Interviewer: Which surface of the target does this binder cover? The target is a response regulator from Oxalobacteraceae, and the binder is a nanobody. Residues are simply counted along each chain as shown.
Target: MTKTSFQVLVVEDNSDFLQILCEMLETLGHRPHGVSNAEDAVALLGTQPFDVLIADVQLPGMSGIDLAKIVARKAPEVRIVFSSGFGYLLTDKLDFDFVVLHKPYFLNQLKHAVEHYDSERRIVRQQ
Starting binder: QVQLQESGGGLVQAGGSLRLSCAASGNISSLDGMGWYRQAPGKEREFVAAITRSGVTNYADSVKGRFTISRDNAKNTVYLQMNSLKPEDTAVYYCASGFREYWGQGTQVTVSS

The predicted pose of the binder on its target:
């Protein structure tokens, strides 16, 4: 069954951008939940179901990549969207589905990432 | 291993109030997020409210403005203040933590009209 309104956890340490991103998600008809750090994100994910995680890759403390690894293990049904800053290239080899949004992004790019979720799956073989 | 114990449930008239408690014990260093779920007869368990160690809260739409979650980190206890109760709030209320790995036994809340 396809949802039309997602519960979206947004993790962004820049408060202005966090507010803008949440307003964009509300415009799309979704329910954003904003936190400024990955530690609070892990705590909320552990106590409440979410449909989508949007995580800034570069966060103080626990990184967005580290957060996504926890989510992929503990809540694999959650769609993972990385929010990547200017000039940053995600080169990590990850063994779960995800989408990358490169800042700056606009409403249609966000909509596509969240609602269509044309994810990439990267399987990393470890020695 | 973590043990969660709910208390404070009971029978209350519509419009009334109850305060639920969830005390955590055991290896509680992993208890960052704690929350409440409820399950009415014949229905699926549903999210009610959550709180982080830092005090960030979240609520289901059906309880916003009527329920308040709070936390006493020194006592490892989470509270759910339930005001303006409705018969629809009748359910067994469960405390949960640890990516919903740890659950209490539940406490019955019954709201009569």
């Amino acid at each position: 069954m396809t949802k039309t309104s997602f519960q979206v956890l947004v993790v962004e340490d820049n408060s202005d951008f966090l507010q803008i991103l949440c307003e964009m998600l509300e415009t799309l008809g979704h329910r954003p939940h904003g936190v400024s750090n990955a530690e609070d994100a892990v705590a909320l994910l552990g106590t409440q179901p979410f449909d989508v995680l949007i995580a800034d890759v570069q966060l103080p403390g626990m990184s967005g990549i580290d957060l996504a690894k926890i989510v992929a293990r503990k809540a694999p049904e959650v769609r993972i969207v990385f929010s990547s800053g200017f000039g940053y290239l995600l080169t990590d080899k990850l063994d779960f589905d995800f989408v990358v949004l490169h800042k700056p992004y606009f409403l249609n790019q966000l909509k596509h990432a969240v609602e269509h979720y044309d994810s990439e799956r990267r399987i990393v073989r470890q020695q | 291993q973590v043990q969660l114990q709910e208390s404070g449930g009971g029978l209350v008239q519509a419009g009334g109030s109850l305060r639920l408690s969830c005390a955590a014990s055991g290896n509680i260093s992993s208890l960052d997020g704690m929350g409440w779920y409820r399950q009415a007869p014949g229905k699926e368990r549903e999210f009610v409210a959550a709180i982080t160690r830092s005090g960030v809260t979240n609520y289901a739409d059906s309880v916003k403005g009527r329920f308040t979650i709070s936390r006493d980190n020194a006592k490892n206890t989470v509270y759910l203040q339930m005001n303006s109760l409705k018969p629809e709030d009748t359910a067994v209320y469960y405390c949960a933590s640890g990516f919903r790995e740890y659950w209490g036994q539940g406490t019955q809340v019954t709201v009569s009209s």

Designer: It covers a helix running from Glu39 to Thr47, the loop after it with Gln48 and Pro49, and a nearby strand carrying Arg31 and His33. The surface is mixed. Asp40 is acidic, Arg31 and Lys74 are basic, and Val42, Ala43, Leu44 and Leu45 offer a greasy patch. On the binder, all three CDR loops take part, and so does the framework: Asp61 forms a salt bridge with the target's Arg31, Tyr37 hydrogen-bonds to the backbone of Thr47, and Phe47 rests on Gln48.

Interviewer: How solid is that picture?

Designer: The interfaces are model-generated, and the binding effects are predicted by scoring them, so nothing here is measured. A mutation enters the parent sequence only if its design is predicted to bind better; otherwise the next design starts from the same parent.

Interviewer: Start with CDR3. Glycine 98 makes only slight contact with the target's Gly46. Would ordering glycine 98 to isoleucine give me a better binder than I have now?

Designer: No, a worse binder is predicted. The model doesn't settle on a placement for the isoleucine, so there are no new contacts to read. Perhaps a bulky side chain is hard to fit here.

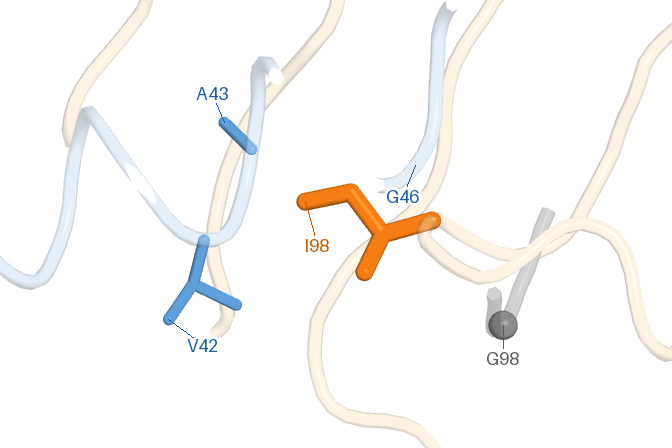
Glycine 98 to isoleucine, with the old residue in gray, the new side chain in orange and the target's Val42, Ala43 and Gly46 in blue. Only one of the repeated predictions is pictured each time, with dashes for its possible hydrogen bonds; a bond that most other predictions lack is treated as absent in the text.

Interviewer: Next door, phenylalanine 99 lies against Val42, Leu45, Gly46, Ile70 and Lys74, and its backbone hydrogen-bonds with that of Gly46. Is phenylalanine 99 to aspartate bad news for the binding?

Designer: Yes, very bad news, according to the prediction. No reliable placement emerges for the aspartate. A small, charged side chain is probably a poor replacement for an aromatic ring among greasy neighbours, even with Lys74 close by.

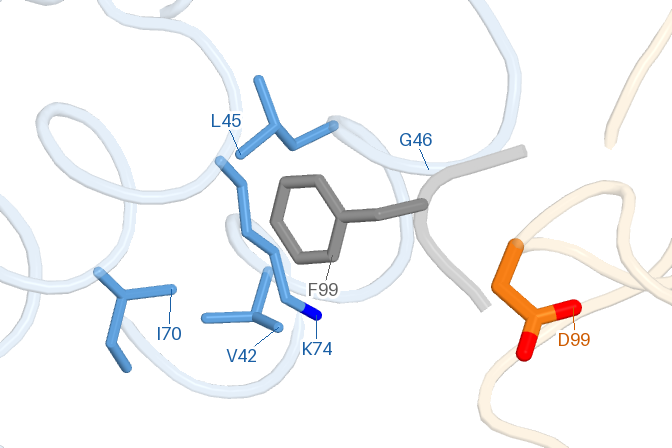
Phenylalanine 99 to aspartate, beside the target's Val42, Leu45, Gly46, Ile70 and Lys74.

Interviewer: Moving to CDR1, glycine 33 lightly brushes Ala43 and Thr47. Could you help me understand the effect of glycine 33 to asparagine on how well the binder recognises the target?

Designer: Recognition is predicted to suffer severely. The asparagine has no dependable pose. A likely reason is size: glycine has no side chain, and asparagine has to put one somewhere.

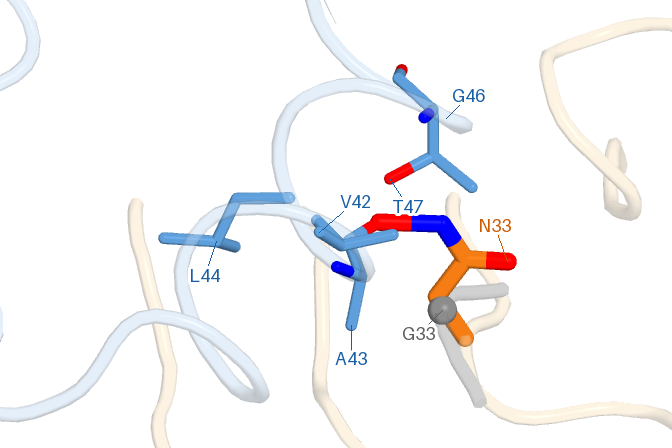
Glycine 33 to asparagine, near the target's Val42, Ala43, Leu44, Gly46 and Thr47.

Interviewer: Methionine 34, also in CDR1, has only a marginal contact with Thr47. Would methionine 34 to phenylalanine help or hurt the interaction with the target?

Designer: Neither, really; the predicted binding is about the same. Phenylalanine keeps the same faint contact with Thr47. Swapping one large greasy side chain for another seems to matter little at the edge of the interface.

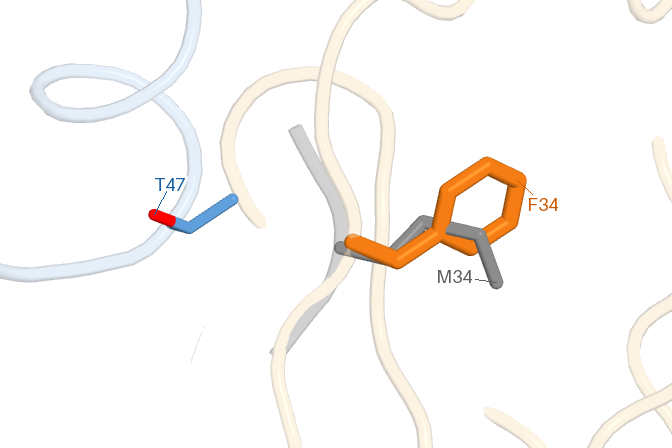
Methionine 34 to phenylalanine, with the target's Thr47.

Interviewer: Back to glycine 33 and its light touch on Ala43 and Thr47. Would ordering glycine 33 to valine give me a better binder?

Designer: No, a far worse binder is expected. Valine, too, lacks a trustworthy placement. It is greasy where asparagine is polar, so added bulk is the simplest explanation that covers both.

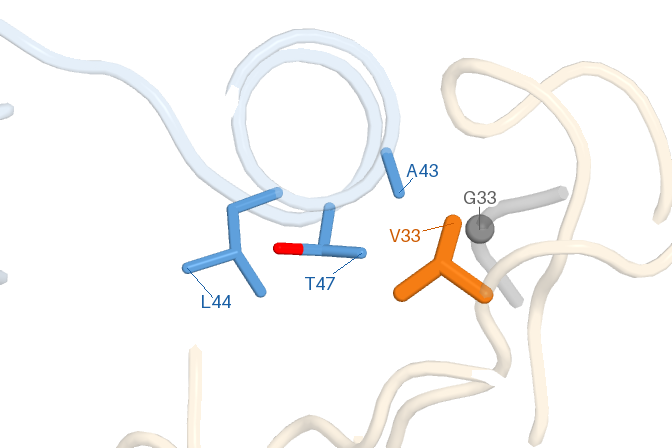
Glycine 33 to valine, near the target's Ala43, Leu44 and Thr47.

Interviewer: In CDR2, asparagine 58 hydrogen-bonds to His33 and Gln48 and also packs against Gln48. If you don't mind my asking, is asparagine 58 to aspartate bad news?

Designer: No, it's good news: the design is predicted to bind better, and aspartate 58 joins the parent sequence. The aspartate keeps all of those contacts, while threonine 52 and valine 56 of the binder now also pack against Asp40. The negative charge may suit His33, which can carry a positive one.

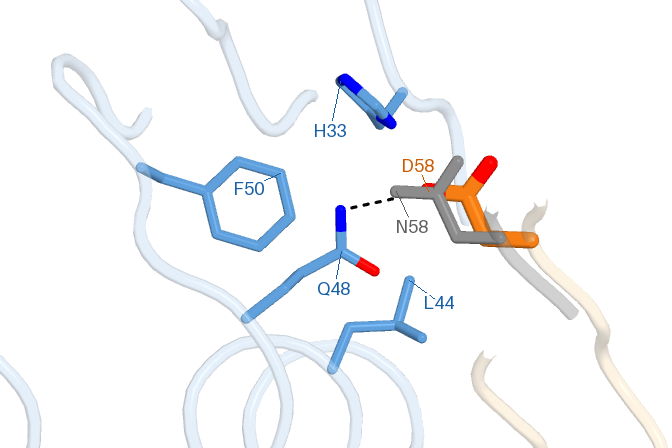
Asparagine 58 to aspartate, facing the target's His33, Leu44, Gln48 and Phe50.

Interviewer: Aspartate 32 in CDR1 sits against Ala43. What does aspartate 32 to glycine do to recognition?

Designer: Recognition suffers, by the model's estimate. Glycine scarcely reaches Ala43, and arginine 100 of the binder no longer packs on Thr47, though aspartate 58 gains packing on His33. Losing the side chain that covers Ala43 is a plausible cause.

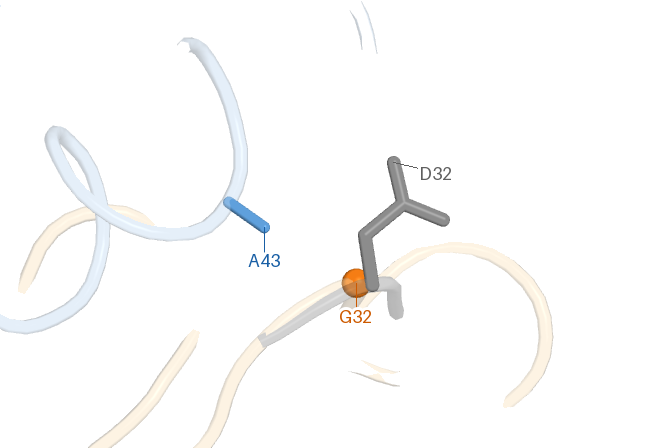
Aspartate 32 to glycine, next to the target's Ala43.

Interviewer: Glycine 98 again, with its faint contact to Gly46. Would glycine 98 to asparagine help or hurt?

Designer: Hurt, the prediction says. Asparagine makes the same faint contact with Gly46, and arginine 100 loses its packing on Thr47. As with isoleucine, the added side chain may disturb this stretch of CDR3.

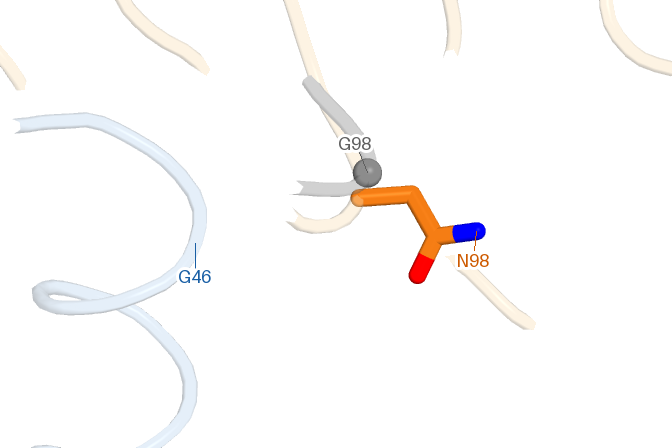
Glycine 98 to asparagine, with the target's Gly46.

Interviewer: Arginine 100, in CDR3, is busier. Its side chain hydrogen-bonds to the backbone of Leu45 and Gln48, its own backbone pairs with that of Gly46, and it packs on Thr47, Gln48 and Pro49. Would arginine 100 to tyrosine give me a better binder?

Designer: No, an equivalent binder is predicted. Tyrosine packs on Thr47 and Gln48 and hydrogen-bonds to the backbone of Gln48. It makes fewer hydrogen bonds, but its aromatic ring may compensate.

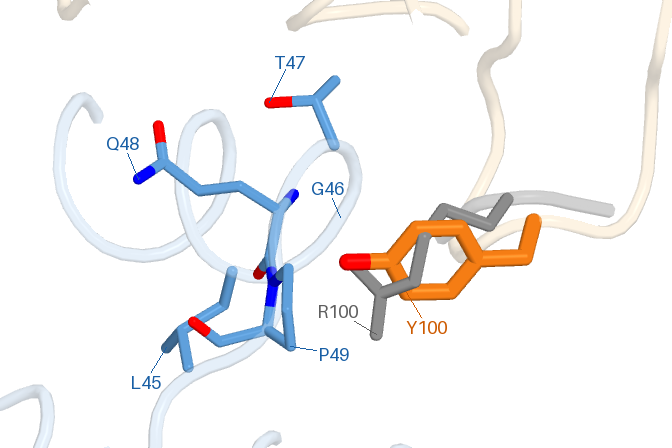
Arginine 100 to tyrosine, along the target's Leu45, Gly46, Thr47, Gln48 and Pro49.

Interviewer: Serine 54 in CDR2 has a single hydrogen bond, to Asp40. Is serine 54 to arginine bad news for the binder?

Designer: No, the prediction is good news, and arginine 54 enters the parent sequence beside aspartate 58. Arginine forms a salt bridge with Asp40, packs on it, and hydrogen-bonds to Asn37. A long, positive side chain suits an acidic residue.

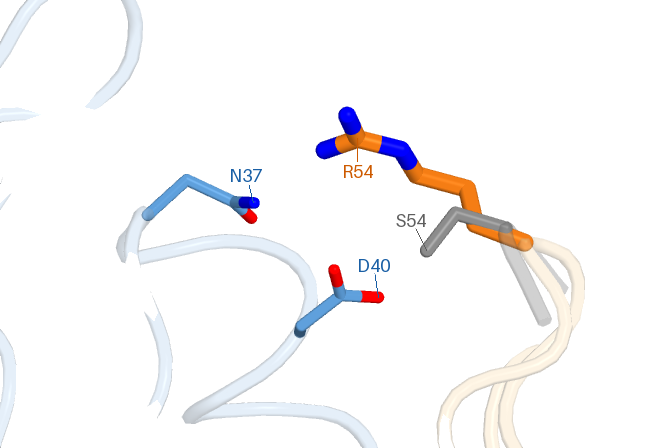
Serine 54 to arginine, reaching toward the target's Asn37 and Asp40.

Interviewer: And now arginine 54 to threonine, giving up that salt bridge with Asp40 and the bond to Asn37? How does recognition fare?

Designer: Recognition is predicted to suffer badly. Threonine keeps only a hydrogen bond to Asp40, and phenylalanine 99 loses its packing on Ile70. Threonine is short and uncharged, so it can't replace the salt bridge.

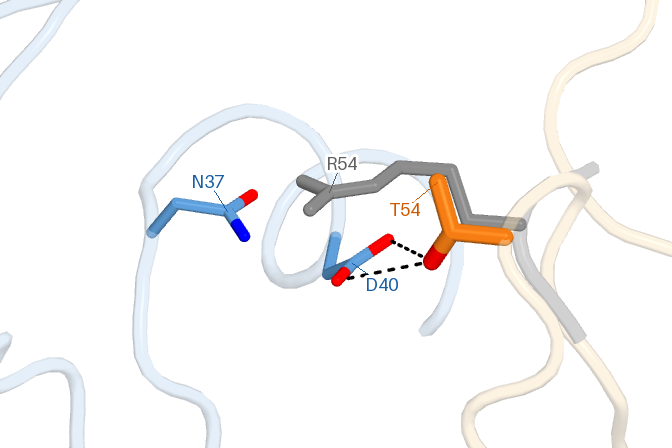
Arginine 54 to threonine, opposite the target's Asn37 and Asp40.

Interviewer: Aspartate 58 now hydrogen-bonds to His33 and Gln48 and packs on both. Would aspartate 58 to asparagine, the original residue, help or hurt?

Designer: Hurt, and by a large predicted margin. Asparagine's own contacts are identical, but elsewhere tyrosine 37 loses packing on Thr47, threonine 52 on Asp40, and phenylalanine 99 on Ile70. The missing negative charge may contribute, though the contacts don't explain why the loss is so large.

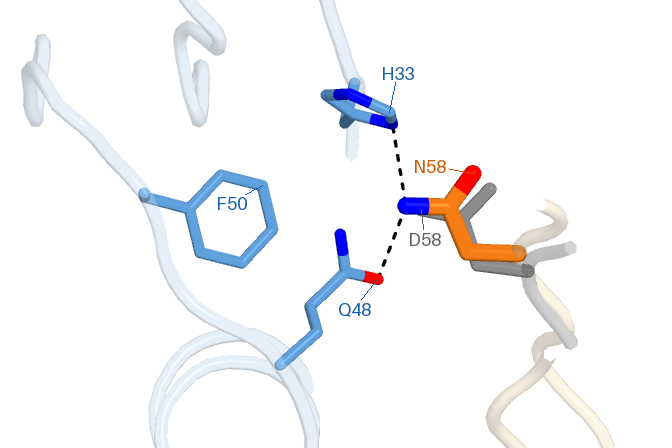
Aspartate 58 to asparagine, facing the target's His33, Gln48 and Phe50.

Interviewer: Would glycine 98 to tyrosine, in place of that light brush with Gly46, give me a better binder?

Designer: No, a worse one is predicted. Tyrosine adds only a slight touch on Lys74 to the one on Gly46. Greasy, polar and aromatic replacements have now all fallen short at this position, which again points to the added side chain itself.

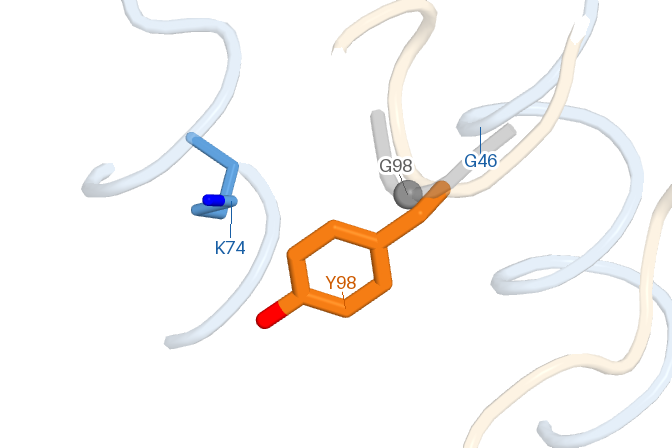
Glycine 98 to tyrosine, near the target's Gly46 and Lys74.

Interviewer: Aspartate 58 bonds to His33 and Gln48. Is aspartate 58 to arginine bad news?

Designer: Yes, the computed outcome is far worse. The model finds no convincing placement for the arginine. It reverses the charge beside His33 and is much larger, and either could be to blame.

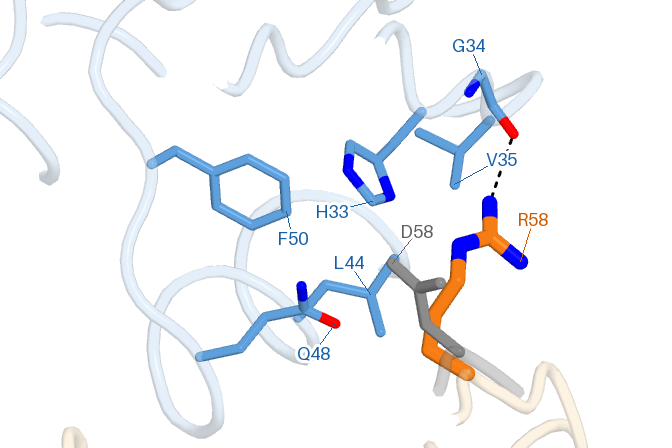
Aspartate 58 to arginine, by the target's His33, Gly34, Val35, Leu44, Gln48 and Phe50.

Interviewer: Let me retry arginine 100 to tyrosine, now with arginine 54 and aspartate 58 in the parent sequence. Arginine 100 still bonds to the backbone of Leu45 and Gln48, and through its own backbone to Gly46. Does recognition change?

Designer: Recognition looks essentially the same in the prediction, as it did before. Tyrosine packs on Gly46, Thr47 and Gln48 and bonds to the backbone of Gln48, while phenylalanine 99 loses Ile70. Again, ring contacts may roughly balance the lost hydrogen bonds.

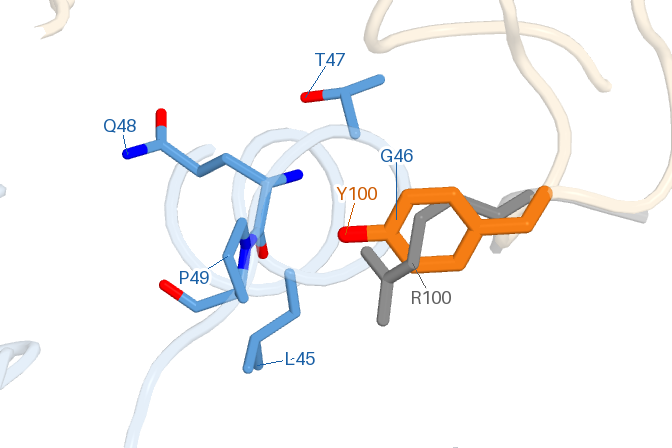
Arginine 100 to tyrosine in the newer parent sequence, with the target's Leu45, Gly46, Thr47, Gln48 and Pro49.

Interviewer: Threonine 52 in CDR2 hydrogen-bonds to Asp40 and packs on Asp40, Ala43 and Leu44. Would threonine 52 to phenylalanine help or hurt?

Designer: Hurt, severely, by prediction. There is no reliable pose for the phenylalanine. It is bulkier than threonine and cannot offer its side chain for a hydrogen bond to Asp40.

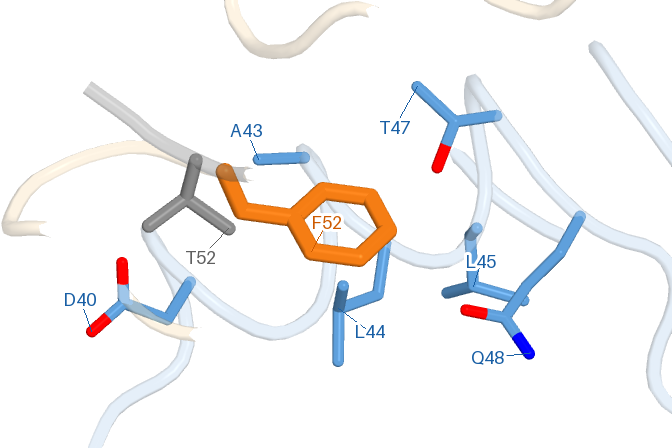
Threonine 52 to phenylalanine, laid onto the earlier design's pose, with the target's Asp40, Ala43, Leu44, Leu45, Thr47 and Gln48.

Interviewer: Phenylalanine 99 still lies among Val42, Leu45, Gly46, Ile70 and Lys74. Would phenylalanine 99 to histidine, another ring, be a better binder?

Designer: No, a far worse binder is predicted, again without a dependable pose. Histidine is aromatic but more polar, which probably suits greasy neighbours less well.

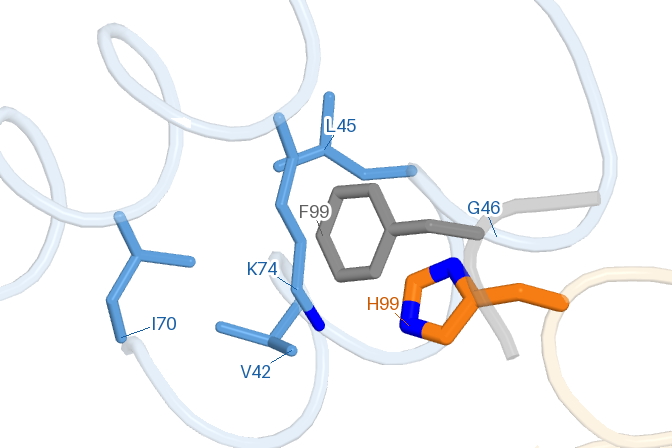
Phenylalanine 99 to histidine, among the target's Val42, Leu45, Gly46, Ile70 and Lys74.

Interviewer: Glycine 35, at the end of CDR1, just grazes Thr47. Is glycine 35 to serine bad news?

Designer: No, it's good news, with a large predicted gain, so serine 35 joins the parent sequence. Serine packs on Thr47, and arginine 100 packs on Gln48. Yet tyrosine 37 loses packing on Thr47, aspartate 58 loses packing on Gln48, and phenylalanine 99 loses its backbone bond to Gly46. The small new side chain may fill space beside Thr47, but the contacts don't account for so large a gain.

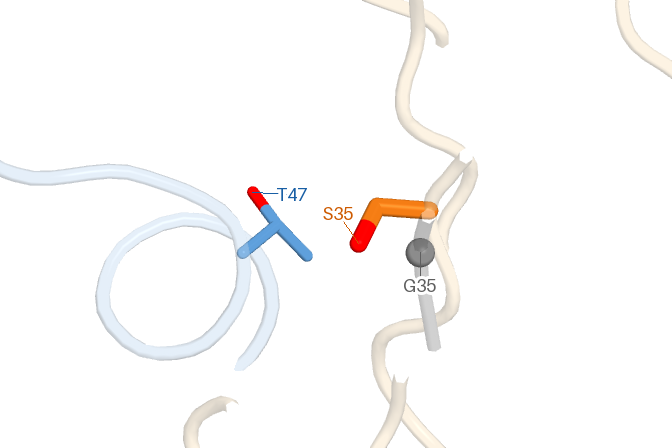
Glycine 35 to serine, beside the target's Thr47.

Interviewer: With serine 35 packed on Thr47, what would serine 35 to threonine do to recognition?

Designer: Recognition is predicted to suffer. Threonine also packs on Thr47, so the listed contacts don't explain the drop. Its slightly greater bulk is one possibility.

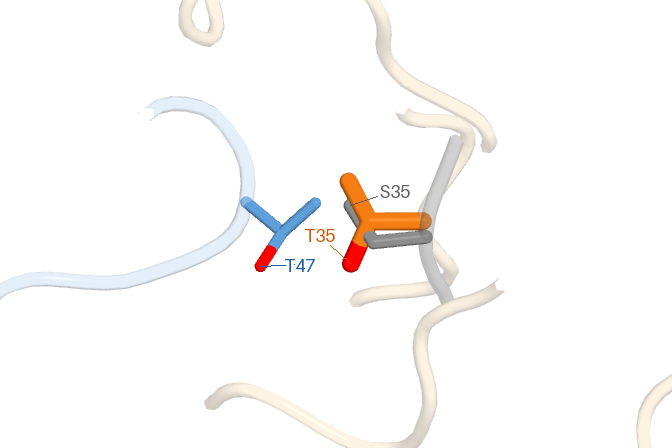
Serine 35 to threonine, beside the target's Thr47.

Interviewer: So where does the parent sequence end up?

Designer: With three mutations: glycine 35 to serine, serine 54 to arginine, and asparagine 58 to aspartate. This is the best design overall, predicted to bind far better than the starting one. Whether it really binds is unknown.
Final binder: QVQLQESGGGLVQAGGSLRLSCAASGNISSLDGMSWYRQAPGKEREFVAAITRRGVTDYADSVKGRFTISRDNAKNTVYLQMNSLKPEDTAVYYCASGFREYWGQGTQVTVSS

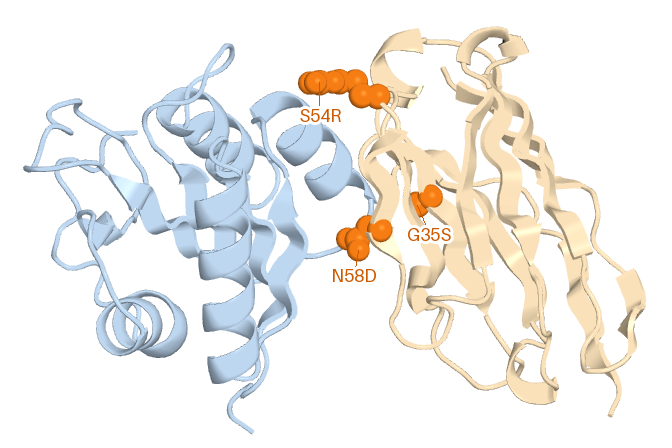
The whole final complex, with the target in pale blue, the binder in pale orange, and the side chains that differ from the start as orange spheres.

Interviewer: What does this target want from a binder?

Designer: The predictions favor matching each part of the surface. Opposite Asp40, they favor a long, positive side chain at 54, with a small hydrogen-bonding threonine at 52. Near His33 and Gln48, they favor a negative aspartate at 58 over neutral asparagine or positive arginine. Against Leu45, Gly46 and Lys74, they favor phenylalanine at 99; neither a charged nor a more polar replacement holds up.

Interviewer: And the smaller positions?

Designer: Beside Thr47, serine at 35 is favored over both glycine and threonine, though the contacts don't say why. Aspartate 32 is worth keeping over Ala43. Glycines 33 and 98 are best left alone, since every side chain tried there is predicted to weaken binding. Position 100 tolerates arginine or tyrosine, and position 34 accepts methionine or phenylalanine. The framework contacts, including aspartate 61 with Arg31, were never varied, so their importance is only presumed.